# Substitutions in an antibody Fv against a ClpX-type ZB domain protein

The target was a ClpX-type ZB domain-containing protein from Victivallales, possibly just one domain of it.

Target sequence: MEKRICEACHTATEDTFLTVGERENVCLECATKMANEAKAENRELEITDENGDAWFLCTWCEELFPESELRKEADLGHLCDRCIAAIHSRGERLSLEY

Starting Fv: VH: EVQLVESGGGLVQPDGSLRLSCAVSGYTYNRFLYFNWIRQAPGKGLEWVASVNLEGDTNYNPSVKGRITISRDDSKNTFYLQMNSLRAEDTAVYYCARLDRLGLKGSFDVWGQGTLVTVSS VL: DIQLTQSPSSLSASVGDRVTITCRASQSILLGWRNFLNWYQQKPGKAPKLLIYAASRLQSGVPSRFSGSGSGTDFTLTISSLQPEDFATYYCQQNLDYPLTFGQGTKVEIK

Here is the predicted structure of the unmutated complex.
Amino acid sequence: MEKRICEACHTATEDTFLTVGERENVCLECATKMANEAKAENRELEITDENGDAWFLCTWCEELFPESELRKEADLGHLCDRCIAAIHSRGERLSLEY
Amino acid sequence: EVQLVESGGGLVQPDGSLRLSCAVSGYTYNRFLYFNWIRQAPGKGLEWVASVNLEGDTNYNPSVKGRITISRDDSKNTFYLQMNSLRAEDTAVYYCARLDRLGLKGSFDVWGQGTLVTVSS
Amino acid sequence: DIQLTQSPSSLSASVGDRVTITCRASQSILLGWRNFLNWYQQKPGKAPKLLIYAASRLQSGVPSRFSGSGSGTDFTLTISSLQPEDFATYYCQQNLDYPLTFGQGTKVEIK
């Protein structure tokens, strides 16, 4: 496994690297911070991986996932599988898109 | 511009019953919004009592042990707290409050002014 | 059930002081990157007012001298320079699991 240097925090990691807006080679932790900062400021922020696939925050836990690992809820937006399970276990109903 | 207004408080005898109302105005439908009753005994802290969402799903604090029922009138922006078998420890100011349970804040962001319930013989 | 314990229960401070209030949860209230902890201010005879949500996010209209920090089980509310209008009781509250719970409160009094 190869470590790469994050252009945002300058830390070496084996984790996923993303393009955040126009800023390339951003580690997952920094990309997650940037995504949450943009959400808090109500700003649009495009996040893609090296394949060009889009990544989004899970609305509830605020962790980043590729779109393929998210389900869309009619009112909440993108949710990850862990949050869907946790919400269901708490008796809440979701309207998930397939 | 969202407003919550409580009513129905007053003096009641032990083992009596009382129904509180919360009128909601200025709000748009969101099924993950919960309307809650939160109470505060004199000189004490806040205690969550019950919640109901716009689809009628309810949750209760175990401390009220089936003596309390929260409900909503589907045709009106009003929800209720029915309290039965009242005890001295139920004496409190009762607030209604809005919670965006699964939303961005996940917090009680709008509160009413409170209504006092006094249980005494 | 998730219990929240605040410290101290009360404190006396002067205008201009830095005030720190802590809240400890009996189990973690972090899920993913989100902490399900809120802070409220309550003045005598008034309803509580939301100050901080998601542990560290400032509610609209709340002065920037208020800040929140911490994660998992240990959280802090800080008032960087206490003002006369800040003498009140402060509550932490969790929104992860039912029953929803509050800390016992911290009363901040003028010295």

Residues are numbered sequentially along each chain. All structures and binding outcomes here came from computational prediction, and none was measured.

The site spanned target helices, strands and loops. Heavy-chain CDR-H1 lay against target E73, D75, L76 and E92, CDR-H2 paired with R93, and CDR-H3 reached a hydrophobic patch formed by W60, L76 and I87. Light-chain CDR-L1 covered target W60 to E63 and the neighbouring helices, while CDR-L3 met R90. Each candidate was made from, and compared with, the best design so far, called the parent.

## Candidate 1

Heavy-chain F32->L was combined with light-chain F36->L/D97->I/Y98->S. F32 had packed against target E73, D75, L76 and L94, and F36 against W60. D97 had formed a salt bridge with target R90, and Y98 had grazed E92. The candidate was predicted to bind much more weakly, with no reliable pose. Losing aromatic surface and a charge pair together may have been too much.

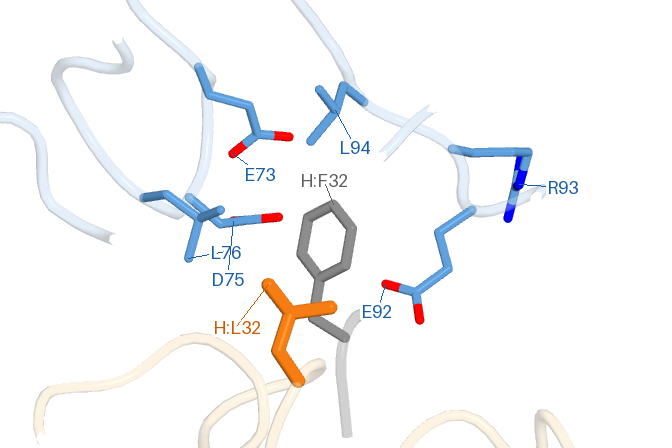
Heavy-chain F32->L near target E73, D75, L76 and L94, with the old side chain gray, the new one orange and target residues blue. Here and below, any dashes link polar atoms that lie close in one sampled model; the description keeps to bonds found in a majority of the models.

## Candidate 2

Light-chain L31->F enlarged a side chain resting on target W60, R82 and C83. The predicted effect was strongly negative. The complex could not be modelled confidently, so it was unclear why the ring fared badly in this parent.

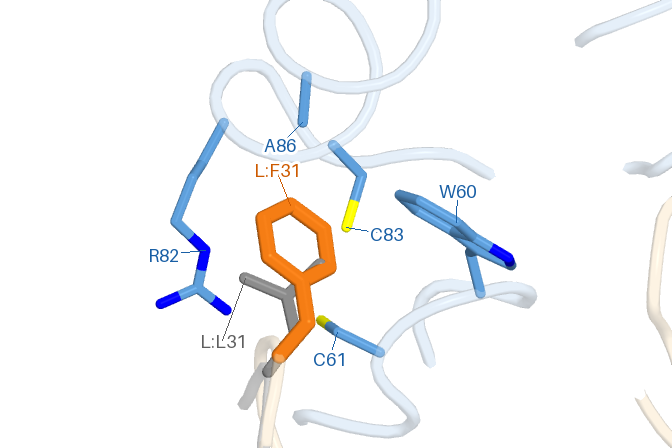
Light-chain L31->F, overlaid on the parent's pose, near target W60, R82 and C83.

## Candidate 3

Heavy-chain L102->A accompanied light-chain L31->D/R34->S/F36->E. L102, L31 and F36 had all packed on target W60, and R34 had made a backbone hydrogen bond with C61. The set was predicted to be highly deleterious and gave no dependable pose. Trimming the hydrophobic cover of W60 while placing carboxylates beside it was a plausible cause.

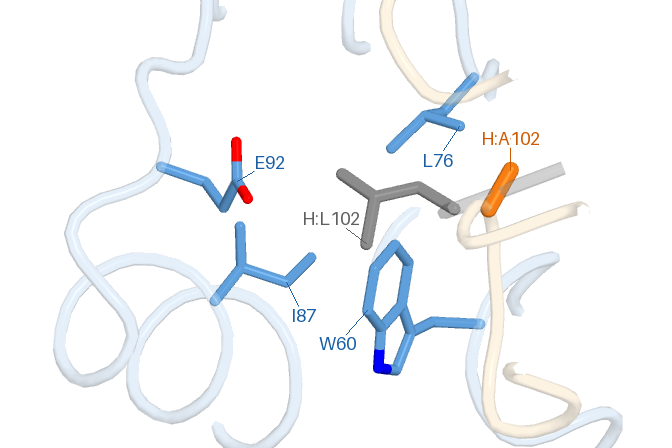
Heavy-chain L102->A near target W60, L76 and I87.

## Candidate 4

This candidate carried heavy-chain F32->R and light-chain L31->F/G32->L/W33->D. F32 had lain on target L76 and its neighbours, L31 on W60, and G32 just within reach of C61, E63 and R82. W33 had packed against target E29, T32, K33, E62 and E63. The candidate ranked far worse, and its placement was uncertain. An aspartate among those glutamates could have been repelled, though the substitutions could not be separated.

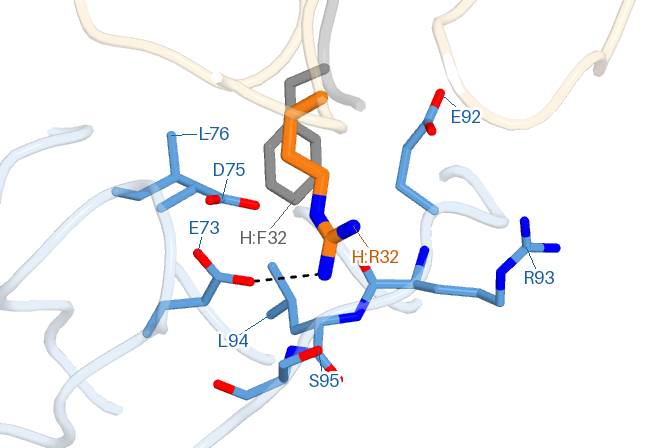
Heavy-chain F32->R near target E73, D75 and L76.

## Candidate 5

Heavy-chain Y34->R replaced a tyrosine that packed on and hydrogen-bonded to target E92. It was predicted to strengthen binding, and the candidate became the parent. The arginine formed a salt bridge with E92, which probably outweighed the loss of heavy-chain F32's packing on target D75.

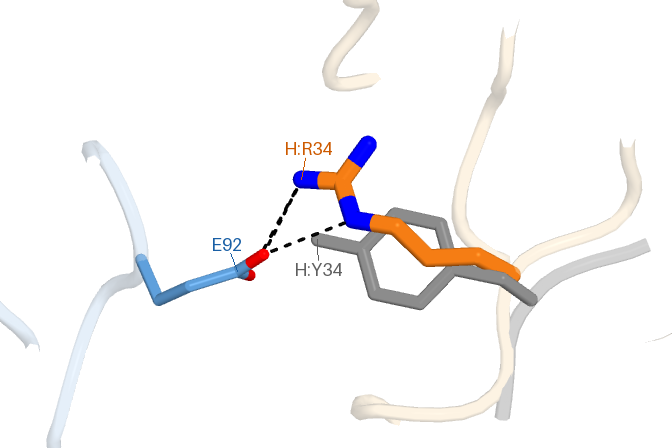
Heavy-chain Y34->R beside target E92.

## Candidate 6

Light-chain W33->R exchanged the indole lying against target E29, T32, K33, E62 and E63. The substitution was predicted to be neutral and was not kept. Arginine preserved the backbone hydrogen bond to target C61 and the packing on T32, E62 and E63, and it bridged to E29. The new charge pair apparently just repaid the lost ring contacts.

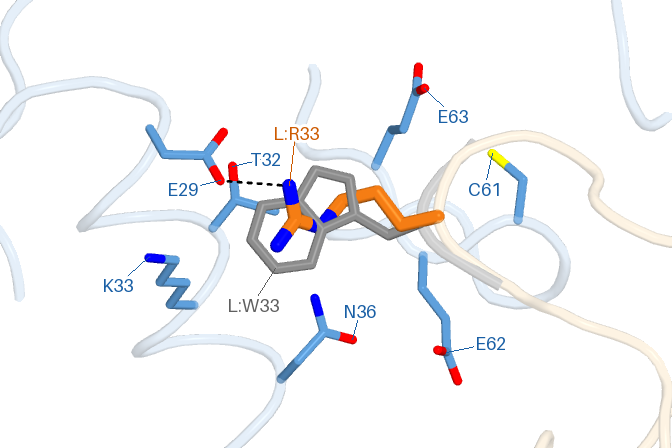
Light-chain W33->R among target E29, T32, K33, E62 and E63.

## Candidate 7

Heavy-chain Y29->I/F32->R/R34->Y came with light-chain L96->Y. Y29 had no steady contact, F32 had packed on target E73, L76 and L94, R34 had paired with E92, and the L96 backbone had bonded to R90. The candidate was predicted to bind far more weakly. R32 packed only on target L76, Y34 reverted to a hydrogen bond with E92, and heavy-chain R31 lost target E73 and S95. This general loosening of CDR-H1 likely contributed.

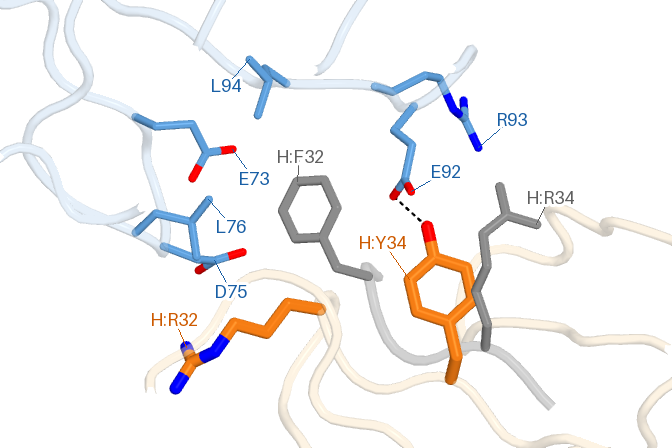
Heavy-chain F32->R/R34->Y near target E73, L76 and E92.

## Candidate 8

Light-chain G32->P altered a glycine that only skimmed target C61, E63 and R82. Predicted binding weakened sharply, and no trustworthy pose emerged. Proline restricts the backbone, and CDR-L1 may have needed a conformation open to glycine.

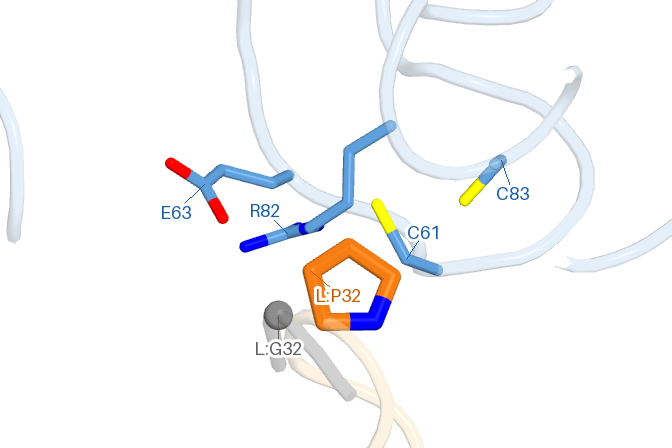
Light-chain G32->P, overlaid on the parent's pose, near target C61, E63 and R82.

## Candidate 9

Light-chain G32->Q put a flexible polar side chain at the same lightly contacting position. This candidate ranked far below the parent. Glutamine packed on target A86 and the pose shifted. The light chain gained contacts with target C61 and R90, but heavy-chain D57 lost R93 and heavy-chain L102 left W60 and I87. Making room for the side chain seemed to displace more valuable contacts.

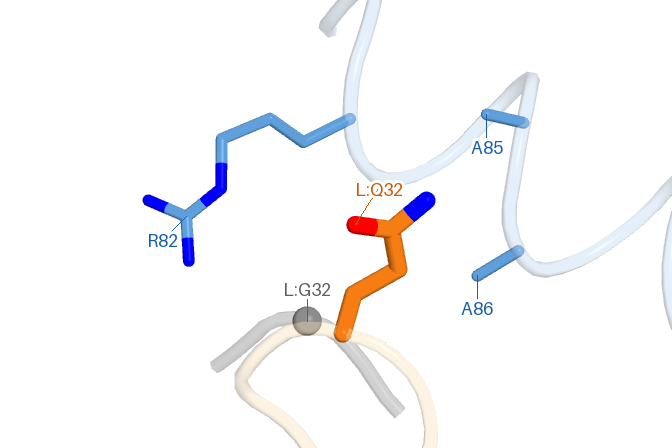
Light-chain G32->Q near target R82 and A86, with the old binder overlaid on the new pose.

## Candidate 10

Heavy-chain R34->N/L104->I was joined with light-chain L31->A/F36->P. R34 had bridged to target E92, L104 had brushed K39 and E62, and L31 and F36 had packed on W60. The predicted effect was severely negative, without a credible pose. Giving up both the E92 charge pair and packing on W60 could account for it.

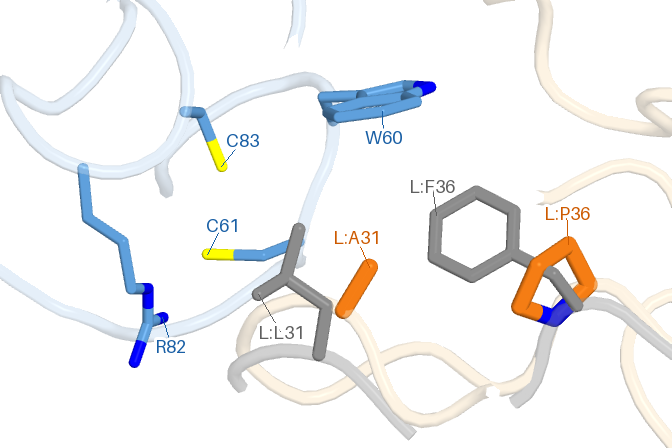
Light-chain L31->A/F36->P, overlaid on the parent's pose, near target W60, R82 and C83.

## Candidate 11

Heavy-chain L104->D changed a leucine in marginal contact with target K39 and E62. The candidate was predicted to bind more tightly and became the parent. The contacts did not explain the gain, since the aspartate's only notable neighbour was the like-charged target E62.

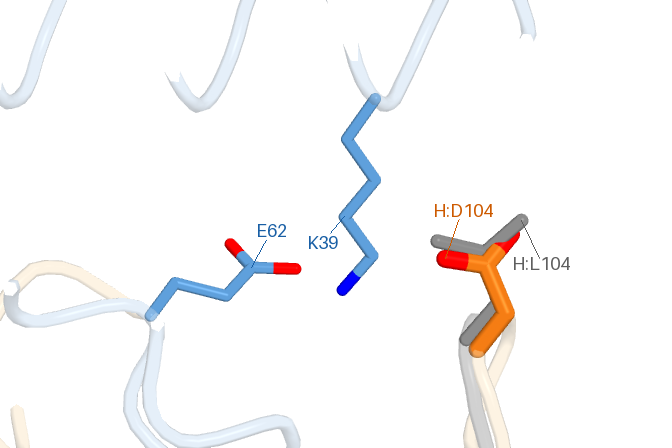
Heavy-chain L104->D near target K39 and E62.

## Candidate 12

Light-chain G32->R introduced a long cation where glycine had grazed target C61, E63 and R82. It was predicted to be strongly deleterious. The arginine packed on target R82 and A86, bringing positive charges together, and the pose moved. Heavy-chain L102 lost target L76, and light-chain L31 lost R82. Since neutral glutamine had also shifted the pose, bulk was probably a problem regardless of charge.

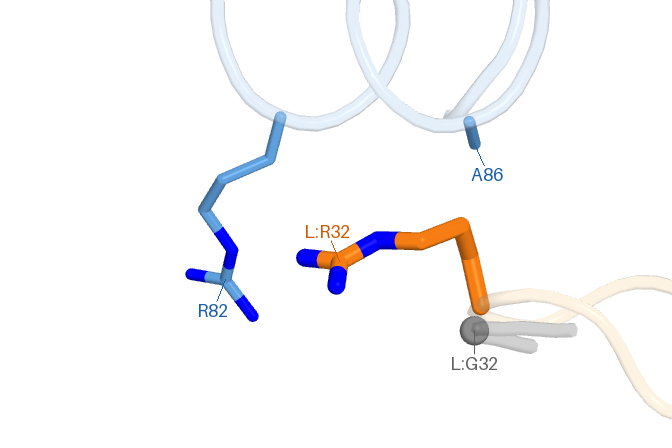
Light-chain G32->R near target R82 and A86, with the old binder overlaid on the new pose.

## Candidate 13

Heavy-chain R34->K/D57->A was paired with light-chain G32->D/F36->W. R34 and D57 had formed salt bridges with target E92 and R93 respectively, G32 had sat near C61, and F36 had rested on W60. The combination was predicted to weaken binding greatly and could not be placed with confidence. Replacing the glycine was again a suspect, as was removing a partner of target R93.

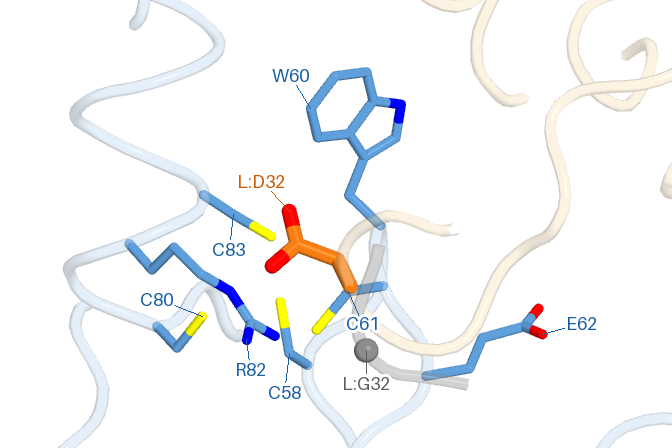
Light-chain G32->D, overlaid on the parent's pose, near target W60, C61 and R82.

## Candidate 14

Here heavy-chain F32->E accompanied light-chain G32->Q/W33->Q/L96->E. F32 had packed on target E73, L76 and L94, G32 and W33 had lain along C61 to E63, and L96 had bonded to R90. The candidate ranked much worse, with no convincing pose. G32->Q had already been costly alone, and a glutamate facing target E73 may have added repulsion.

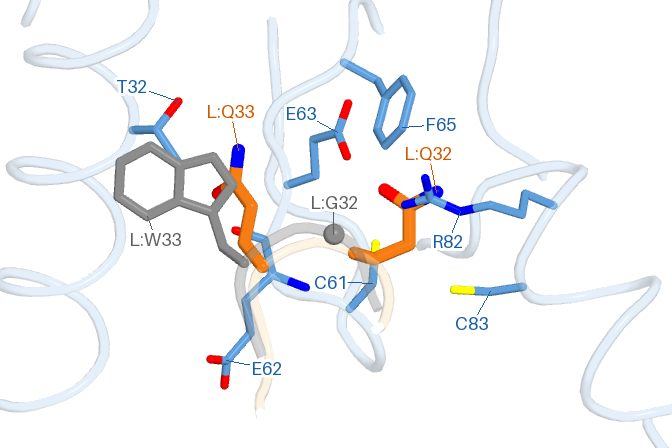
Light-chain G32->Q/W33->Q, overlaid on the parent's pose, near target T32, C61, E62 and E63.

## Candidate 15

Heavy-chain F32->Y was tested with light-chain W33->F/L96->Y/Y98->P. F32 had packed around target L76, W33 had spanned E29 to E63, and L96 and Y98 had hydrogen-bonded to R90 and E92 respectively. The candidate was predicted to bind much more weakly. Y32 gained hydrogen bonds to target E73 and the R93 backbone, but F33 covered less surface and the bonds from positions 96 and 98 vanished. Heavy-chain L102 also lost target W60, I87 and E92. These losses presumably outweighed the gains.

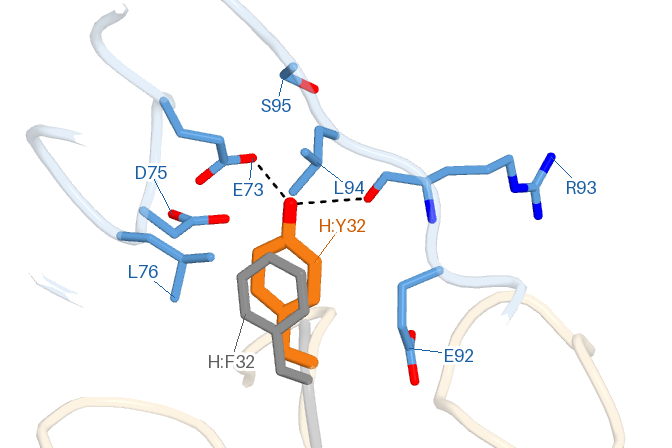
Heavy-chain F32->Y near target E73, D75, L76 and R93.

## Candidate 16

Heavy-chain E55->R/D57->Q/L102->V came with light-chain L96->K. E55 and D57 had paired with target R93, L102 had packed on W60, L76, I87 and E92, and L96 had bonded to R90. The predicted effect was heavily negative, and the pose was unresolved. Removing the acids and presenting cations to target R90 and R93 was likely unfavourable.

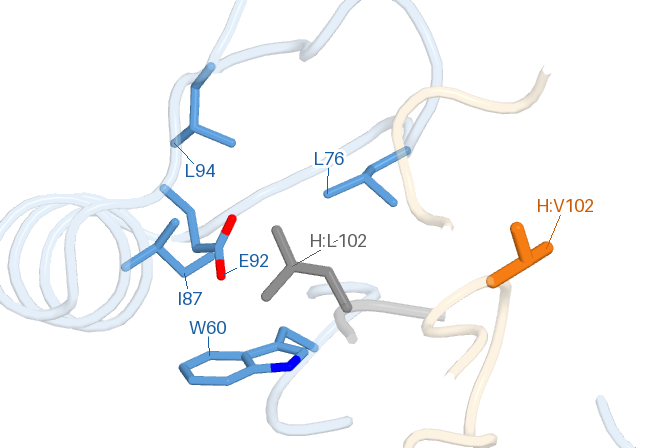
Heavy-chain L102->V, overlaid on the parent's pose, near target W60, L76 and I87.

## Candidate 17

Heavy-chain F32->R, on its own, replaced the ring packed on target E73, L76 and L94. It was predicted to weaken binding. The arginine lay on target D75 and L76 without forming a salt bridge, and heavy-chain E55 lost its pairing with R93. In this setting the charge apparently earned nothing to offset the lost packing.

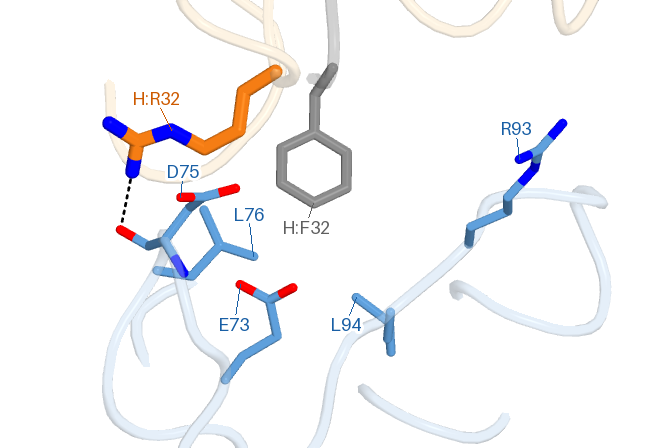
Heavy-chain F32->R near target E73, D75, L76 and L94.

## Candidate 18

Heavy-chain F32->R/E55->D was combined with light-chain L31->F/Y98->W. F32 had packed on target E73, L76 and L94, E55 had paired with R93, L31 had covered W60, C61, R82 and C83, and Y98 had bonded to E92. The candidate was predicted to bind more tightly, and the whole set was kept.

R32 now bridged to target E73 and bonded to the R93 backbone, while D55 scarcely reached R93. F31 extended its packing to target A86, and W98 kept the E92 bond while packing on R90 and bonding to its backbone. Heavy-chain R31 lost its salt bridges, but heavy-chain D104 now engaged target K39. Since F32->R and L31->F had each ranked worse alone in earlier parents, their value seemed to depend on context, and no single substitution could be credited.

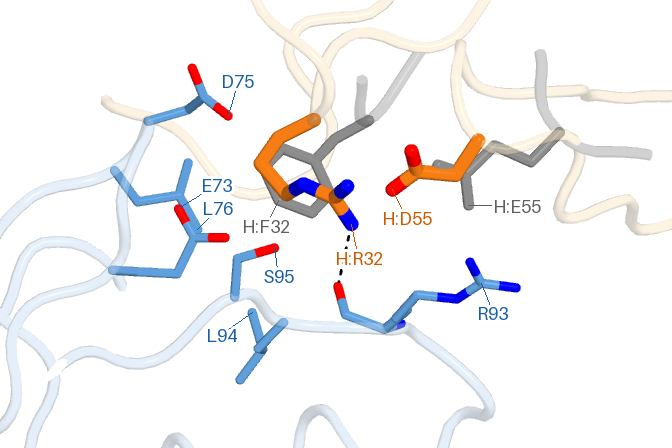
Heavy-chain F32->R/E55->D near target E73, D75, L76 and R93.

## The resulting design

Candidate 18 was the best overall, ranking far better than the start with a confidently predicted interface. It carried heavy-chain F32->R/Y34->R/E55->D/L104->D and light-chain L31->F/Y98->W.

Final Fv: VH: EVQLVESGGGLVQPDGSLRLSCAVSGYTYNRRLRFNWIRQAPGKGLEWVASVNLDGDTNYNPSVKGRITISRDDSKNTFYLQMNSLRAEDTAVYYCARLDRLGDKGSFDVWGQGTLVTVSS VL: DIQLTQSPSSLSASVGDRVTITCRASQSILFGWRNFLNWYQQKPGKAPKLLIYAASRLQSGVPSRFSGSGSGTDFTLTISSLQPEDFATYYCQQNLDWPLTFGQGTKVEIK

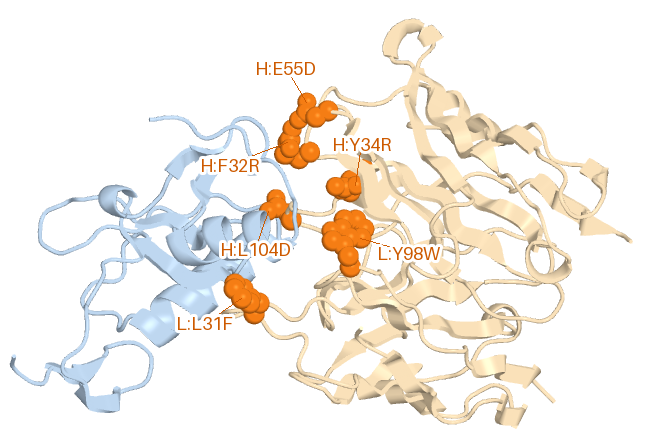
The final complex, with the target pale blue, the binder pale orange and side chains that differ from the start as orange spheres.

## What this target wants

The predictions favoured hydrophobic cover over target W60 and its surroundings, supplied by heavy-chain L102 and light-chain F31, F36 and L96. Around it they favoured complementary charges: heavy-chain R34 at target E92, heavy-chain D57 at R93, heavy-chain D104 near K39, light-chain D97 at R90 and light-chain R57 at E62. Of these, only R34 and D104 were shown to help as single substitutions.

Light-chain position 33 accepted tryptophan or arginine, both keeping the backbone bond to target C61. Heavy-chain R32 and D55 and light-chain F31 and W98 were supported only as a set. The predictions argued most clearly against replacing light-chain G32. They also disfavoured combinations that thinned the packing on target W60 or stripped the charge partners from R90, E92 and R93.